# Substitutions in a minibinder against a HEPN AbiU2-like protein

The target is a HEPN AbiU2-like domain-containing protein from Burkholderiales.

Target sequence: MAPNTAKFGLATARDLFGKLEHDRDLLLRQRPENTEEQRLEEYEAFNFFVTAWHLHHDWLGNNAIEKPNHSLRKIADAHSHLKEVRHAIRGIANGSKHFSPREKLKVSVGPREISSYYSYFFGPQYAIDTKSFHFLMYELVVIVMEYFDWIFDDESPSSVPVALLEKLEKAKELRIARENHRNNSF

Starting binder: MTLDEALAKFSEEDQKKVKAMLNAYVDGDQAKAFKLMMDIPDSVVAQIGPQFLKLVELEKASR

A model of the two together, with the target as the first chain:
């Protein structure tokens, strides 16, 4: 007798990764043009990050992982930069800022802004800051997808992809530059 | 001014990256376009502002 489940037709970690891919496509399909579309983007962003957190924490963390790349998840769990990003995504997904002072959060989601570089194509972005990193929201989405692409690819190497690490290093440099700019402003 | 004329000042590698990003954008694949833009040096991205958006929109309208 099969137990009653709280999952619709999503049976495996790969099924949930398919949902995450759908959520990414929905979130990034078109720049928002007005306040209502911006609000929908917020809903879609929360859905994406909730799915990403559950995929890593609940579905890959359980003994039912069917992929041969289970060792990659262990490597990622021990990686300090990936751990910081993972904890930030947990903070977004849990919405803990509703119930805690902002000083307790390991992540902050700032108001929409974008450097002039990206705004002409993709519109203004939420800024997402962690202890070490500054991300535009879409940059973090890309980083999360590259992480899971690495995890779910049967041909993946046993080291964190260089392209992913380079994106994290850029986000770290941006975080430092923002702190330096703040310290030099009057 | 055409897209090719606007790109002529960049290295061949950077021209390829910008064209790949713009092709994805014109094709309506915004997720791919954003990912490709992340691989373009910031100094180059800073120079593909409003004029490039107009050129991309013109190419998109012609499809």
């Amino acid at each position: 007798m099969a137990p009653n489940t709280a999952k619709f037709g999503l049976a495996t970690a790969r099924d949930l990764f398919g949902k995450l891919e759908h959520d990414r496509d929905l979130l990034l399909r078109q720049r928002p043009e007005n306040t209502e579309e911006q609000r929908l983007e917020e809903y879609e962003a929360f859905n994406f990050f909730v799915t990403a957190w559950h995929l890593h924490h609940d579905w890959l963390g359980n003994n039912a992982i069917e992929k041969p790349n289970h060792s990659l998840r262990k490597i990622a769990d021990a990686h300090s930069h990936l751990k910081e990003v993972r904890h930030a995504i947990r903070g977004i997904a849990n919405g803990s800022k509703h119930f805690s002072p902002r000083e307790k959060l390991k992540v902050s989601v700032g108001p929409r802004e974008i450097s002039s570089y990206y705004s002409y194509f993709f519109g203004p972005q939420y800024a997402i800051d962690t202890k070490s990193f500054h991300f535009l929201m879409y940059e973090l989405v890309v980083i999360v997808m590259e992480y899971f692409d690495w995890i779910f690819d049967d041909e993946s190497p046993s080291s964190v992809p260089v392209a992913l690490l380079e994106k994290l290093e850029k986000a770290k440099e941006l975080r430092i530059a923002r702190e330096n700019h703040r310290n030099n402003s009057f | 001014m055409t897209l090719d004329e606007a790109l002529a000042k960049f290295s061949e590698e950077d021209q390829k990256k910008v064209k790949a990003m713009l092709n994805a954008y014109v094709d309506g694949d915004q997720a791919k376009a954003f990912k490709l833009m992340m691989d373009i040096p910031d100094s180059v991205v800073a120079q593909i502002g409003p004029q490039f958006l107009k050129l991309v929109e013109l190419e998109k309208a012609s499809r």

All structures and binding effects are predictions, not measurements, and may be mistaken.

## Step 1: A33F + P50D + L53M

In the starting binder, A33 touches target F122, loop residue P50 touches Y120, and L53 touches Y120 and F121. The variant is predicted to engage the target far less strongly than this parent, which is kept. No reliable complex emerges, and the cause cannot be assigned to one substitution.

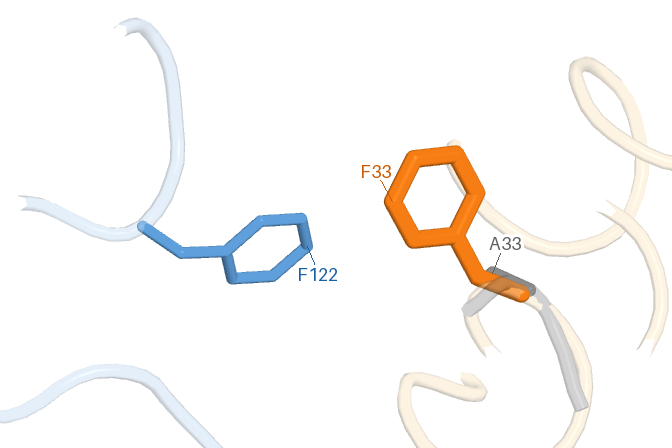
A33F near target F122, with the old side chain gray, the new one orange and target residues blue. In every panel, a dashed line is a polar contact in that particular model; some don't hold up in repeat predictions, and the text doesn't count them.

## Step 2: G49A

Binder G49, in helix 4, only grazes target Y120. In the model, G49A appears beneficial to binding and becomes the parent. Alanine meets target Y117 and Y120, probably filling a small gap while steadying the helix. Binder M21 and F52 replace L22 and L53 against target F121.

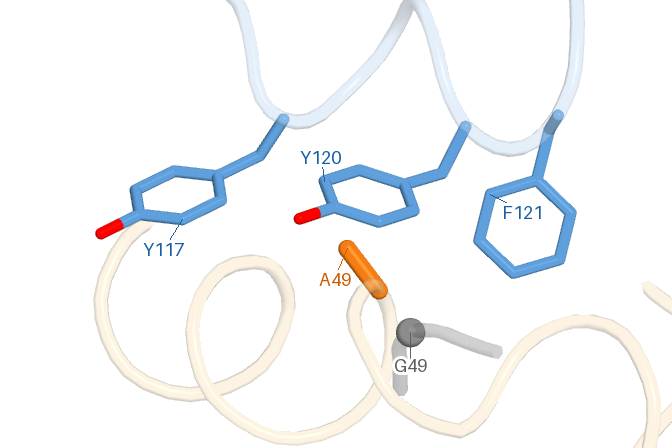
G49A with target Y117, Y120 and F121.

## Step 3: Y25H + A33E + F34P

Binder Y25 hydrogen-bonds to the target F121 backbone, A33 touches F122, and F34 lies against Y118, F122, Y138 and E139. The change seems to hurt predicted binding badly and is dropped. No dependable pose results; proline could disrupt helix 3, but its effect is not isolated.

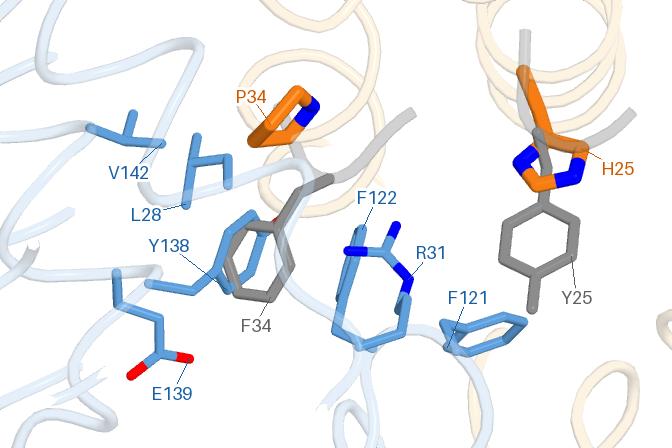
F34P and Y25H near target F121, F122 and Y138.

## Step 4: A49G + F52Y + L53I

Binder A49 touches target Y117 and Y120, F52 touches Y120 and F121, and L53 has no stable contact. The combination is expected to weaken binding, so the parent stays. I53 reaches target F121, but G49 and Y52 largely disengage. Losing the methyl group that helped in step 2 probably contributes.

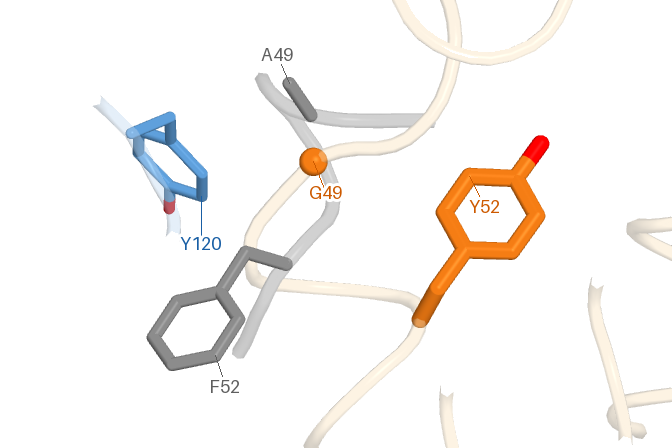
A49G and F52Y near target Y120, with the old binder overlaid on the new pose.

## Step 5: A33R

Binder A33, in helix 3, sits against target F122. Following A33R, the target is predicted to be bound far worse, and the parent is retained. The variant has no credible pose, suggesting that a long, charged side chain cannot fit beside this ring.

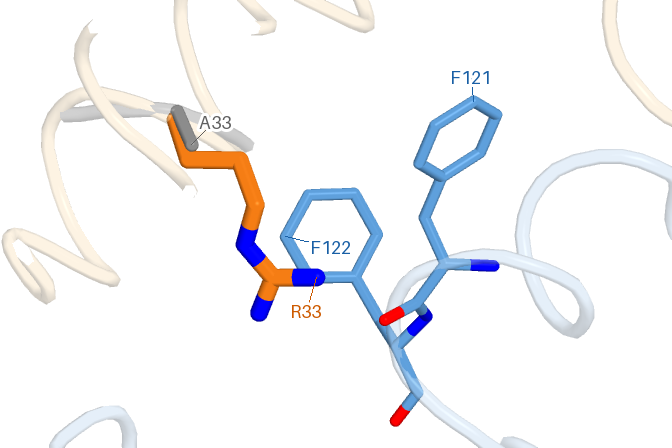
A33R near target F121 and F122, with the variant overlaid on the earlier design's pose.

## Step 6: F34I

Binder F34, also in helix 3, contacts target Y118, F122, Y138 and E139. The F34I variant is predicted to engage less strongly than the parent and is discarded. Isoleucine gains target L28 and V142 but loses Y118 and E139, so hydrophobicity alone seems not to replace the flat ring.

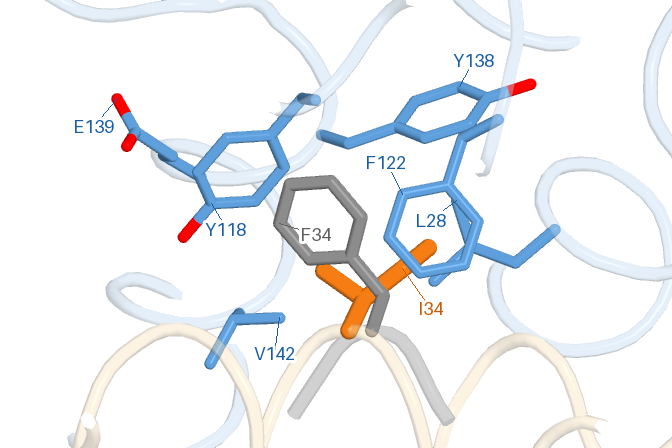
F34I with target L28, Y118, F122, Y138 and V142.

## Step 7: F34Y

This substitution adds a hydroxyl to the binder ring lying among target Y118, F122 and Y138. F34Y appears inconsequential for predicted binding, and F34 stays. Tyrosine preserves the ring contacts and hydrogen-bonds to target Q125, a gain perhaps offset by the cost of desolvating the hydroxyl.

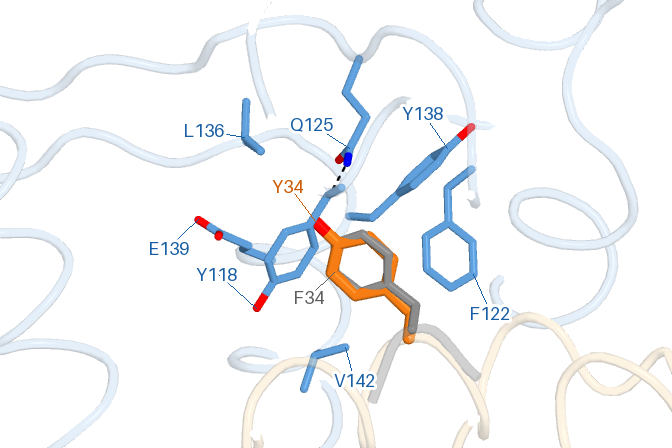
F34Y with target Y118, F122, Q125 and Y138.

## Step 8: F34H

Histidine replaces binder F34 against the same target aromatics. The change seems to hurt greatly in the prediction and is not kept. H34 hydrogen-bonds to target Y118 and reaches L28 but loses E139. The site probably prefers a larger, less polar ring.

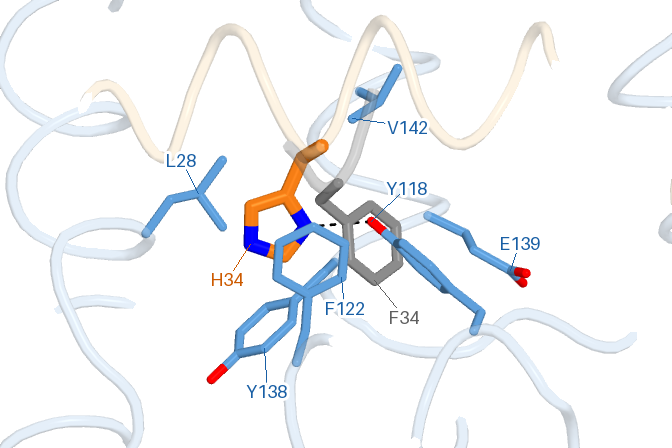
F34H with target L28, Y118, F122 and Y138.

## Step 9: A33I

Binder A33 presents only a methyl group to target F122. A33I is expected to weaken binding sharply, leaving the parent in place. No reliable complex forms. Since hydrophobic isoleucine fares like charged arginine, size is the likely constraint.

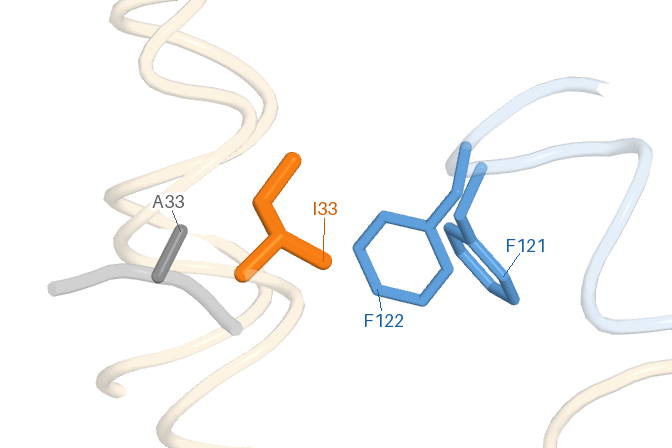
A33I near target F121 and F122.

## Step 10: A49F

Binder A49 rests against target Y117 and Y120. Following A49F, predicted binding is far worse than the parent's, and alanine stays. The ring additionally reaches target F121, but binder M21, V45 and A46 lose contacts, suggesting that its bulk pushes neighbouring surfaces apart.

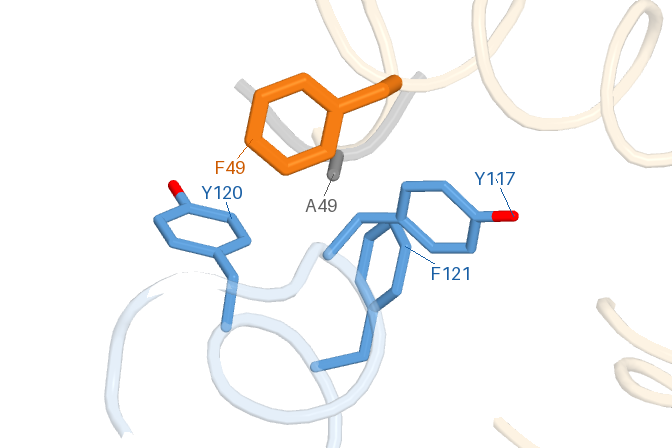
A49F with target Y117, Y120 and F121.

## Step 11: L22H + Q30E + A31V

Binder L22 grazes target F121, and A31 touches L28. Binder Q30 hydrogen-bonds to the target L28 backbone and contacts R29 and F122. The variant is predicted to engage far less strongly and is dropped. Without a trustworthy pose, contacts offer no explanation.

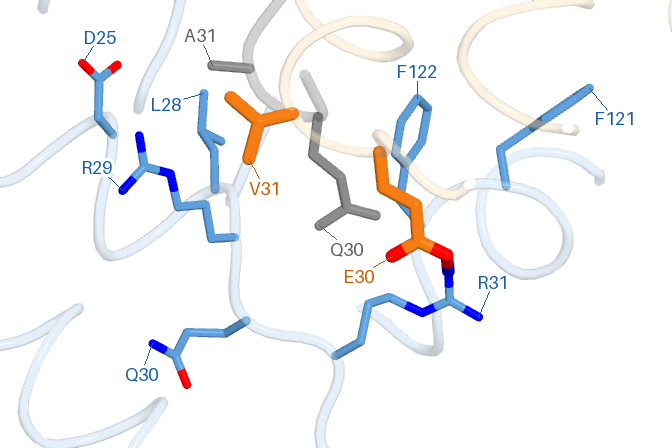
Q30E and A31V near target L28, R29 and F122.

## Step 12: Q30Y

Binder Q30, in helix 3, lies between target F122 and the loop carrying L28 and R29. Q30Y appears beneficial to modelled binding and becomes the parent. Tyrosine keeps the R29 and F122 contacts and trades the backbone hydrogen bond for one to target Q30. Its broad ring may cover the loop better.

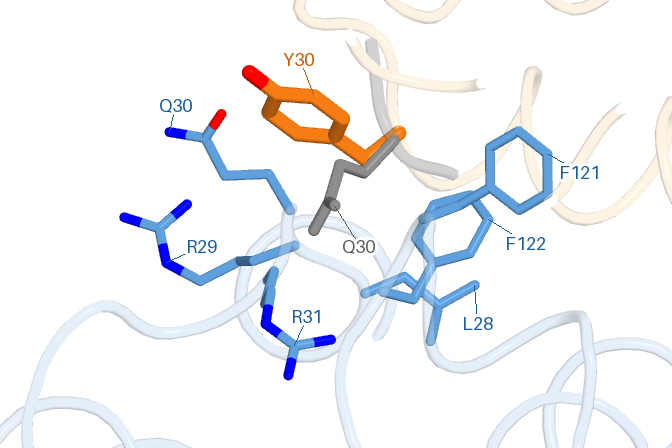
Q30Y with target R29, Q30 and F122.

## Step 13: F52Q

Binder F52, in helix 5, leans on target Y120 and F121. The change seems to hurt predicted binding and is not adopted. Glutamine holds no lasting contact here, and binder A49 loses target Y117. In this parent, the ring probably helps seat that edge of the interface.

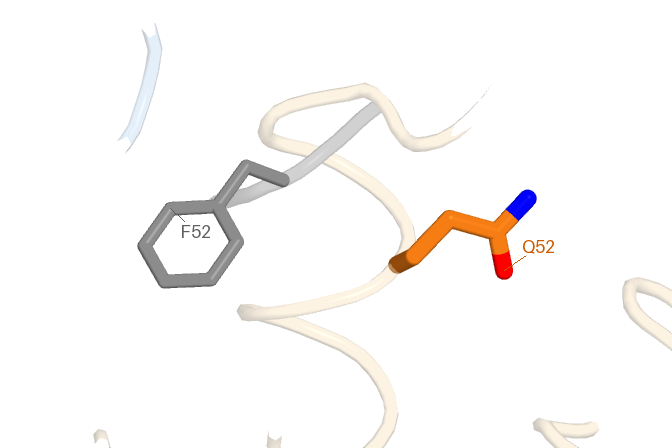
F52Q, with the old binder overlaid on the new pose and no target residue close enough to draw.

## Step 14: V56T

Binder V56, in helix 5, makes no stable target contact. V56T is expected to leave binding about as is, so the parent stays. The similarly sized threonine only brushes target F121, consistent with a peripheral position.

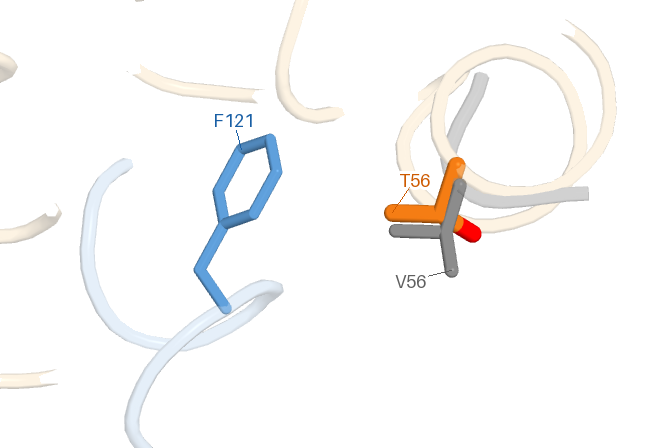
V56T with target F121.

## Step 15: A31I + F34V + D42S

Binder A31 touches target R24 and L28, F34 sits among the target aromatics, and D42 forms a salt bridge with K170. After these substitutions, the target is predicted to be bound far worse, and the parent is kept. I31 adds target D25, but V34 loses Y118 and E139, and the salt bridge disappears. Position 34 probably contributes, given step 6.

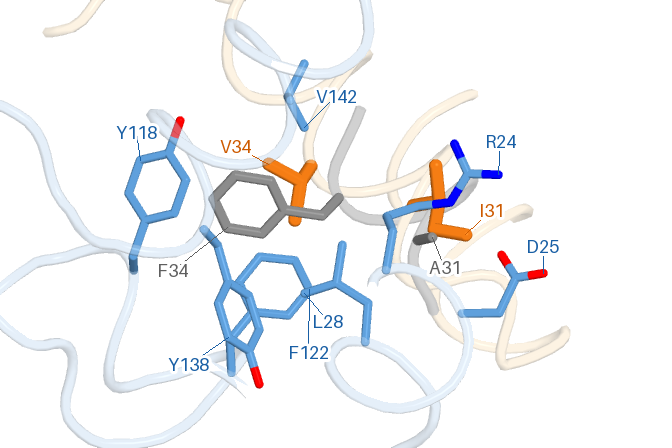
F34V and A31I with target R24, D25, L28, F122 and Y138.

## Step 16: M21F + F52Q + K54E

Binder M21, in helix 2, touches target F121, F52 touches Y120 and F121, and K54 has no stable contact. The variant is predicted to engage more strongly and becomes the parent. F21 spans target F121 and F122, Q52 now retains the old ring's partners, and E54 remains uninvolved. Binder K35 gains a salt bridge with target E146. F52Q alone was unfavorable, so its companions presumably compensate, but neither is isolated.

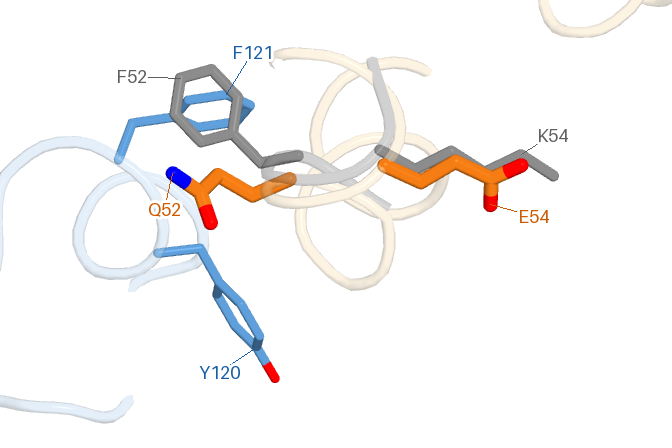
F52Q and K54E with target Y120 and F121.

## Step 17: Y25F + D42G + A49R

Binder Y25 hydrogen-bonds to the target F121 backbone, D42 pairs with K170, and A49 touches Y117 and Y120. The combination appears strongly detrimental to predicted binding and is discarded. F25 keeps its aromatic contacts without the hydrogen bond, while G42 and R49 disengage. Any of these losses could contribute.

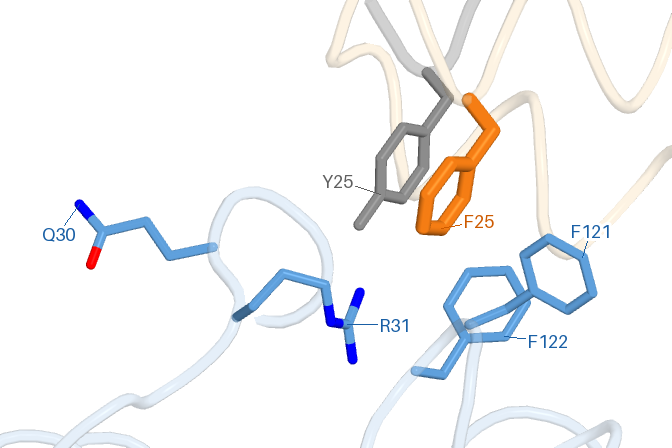
Y25F with target Q30, F121 and F122.

## Step 18: F21M + Y30M + Q51K

Binder F21 touches target F121 and F122, Y30 contacts target R29, Q30 and F122, and loop residue Q51 has no steady partner. The change seems to do little to predicted binding, and the parent stays. M21 keeps target F121, M30 touches L28 and F122, and K51 remains uninvolved. Methionine may supply enough nonpolar surface, although opposing effects could cancel.

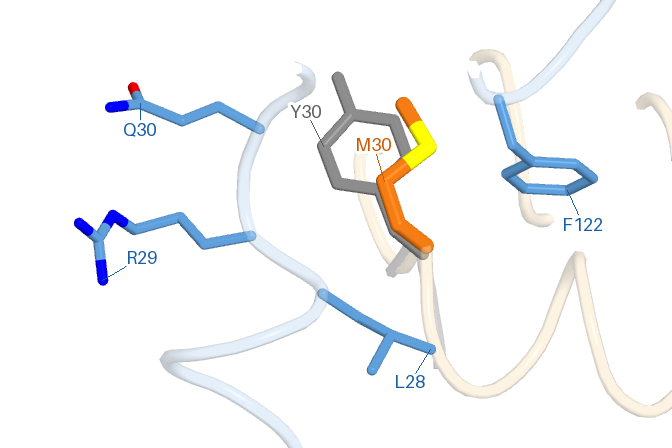
Y30M with target L28, R29, Q30 and F122.

## Overall best design

The step 16 variant, carrying M21F + Q30Y + G49A + F52Q + K54E, has a confidently modelled interface and is predicted to bind far better than the starting binder.

Final binder: MTLDEALAKFSEEDQKKVKAFLNAYVDGDYAKAFKLMMDIPDSVVAQIAPQQLELVELEKASR

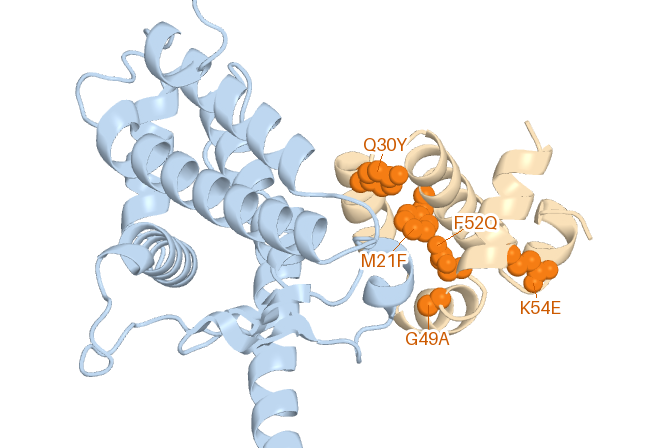
The final complex, with the target pale blue, the binder pale orange and side chains that differ from the start as orange spheres.

## What the predictions favor

The predictions favor nonpolar coverage of target Y117, Y118, Y120, F121 and F122, extending to Y138 and V142. Binder position 34 suits phenylalanine or tyrosine, flanked by M37 and M38. Positions 21 and 30 suit large side chains, aromatic in the best design, with methionine tolerated in one combination. Alanine is favored at 33 and 49. Position 52 depends on context, with glutamine acceptable only alongside other substitutions.

The best design also keeps the hydrogen bond from binder Y25 to the target F121 backbone, and salt bridges from binder K35 and D42 to target E146 and K170, though none was tested alone. The predictions argue against enlarging position 33, placing glycine or bulky residues at 49, and putting histidine or branched aliphatic residues at 34.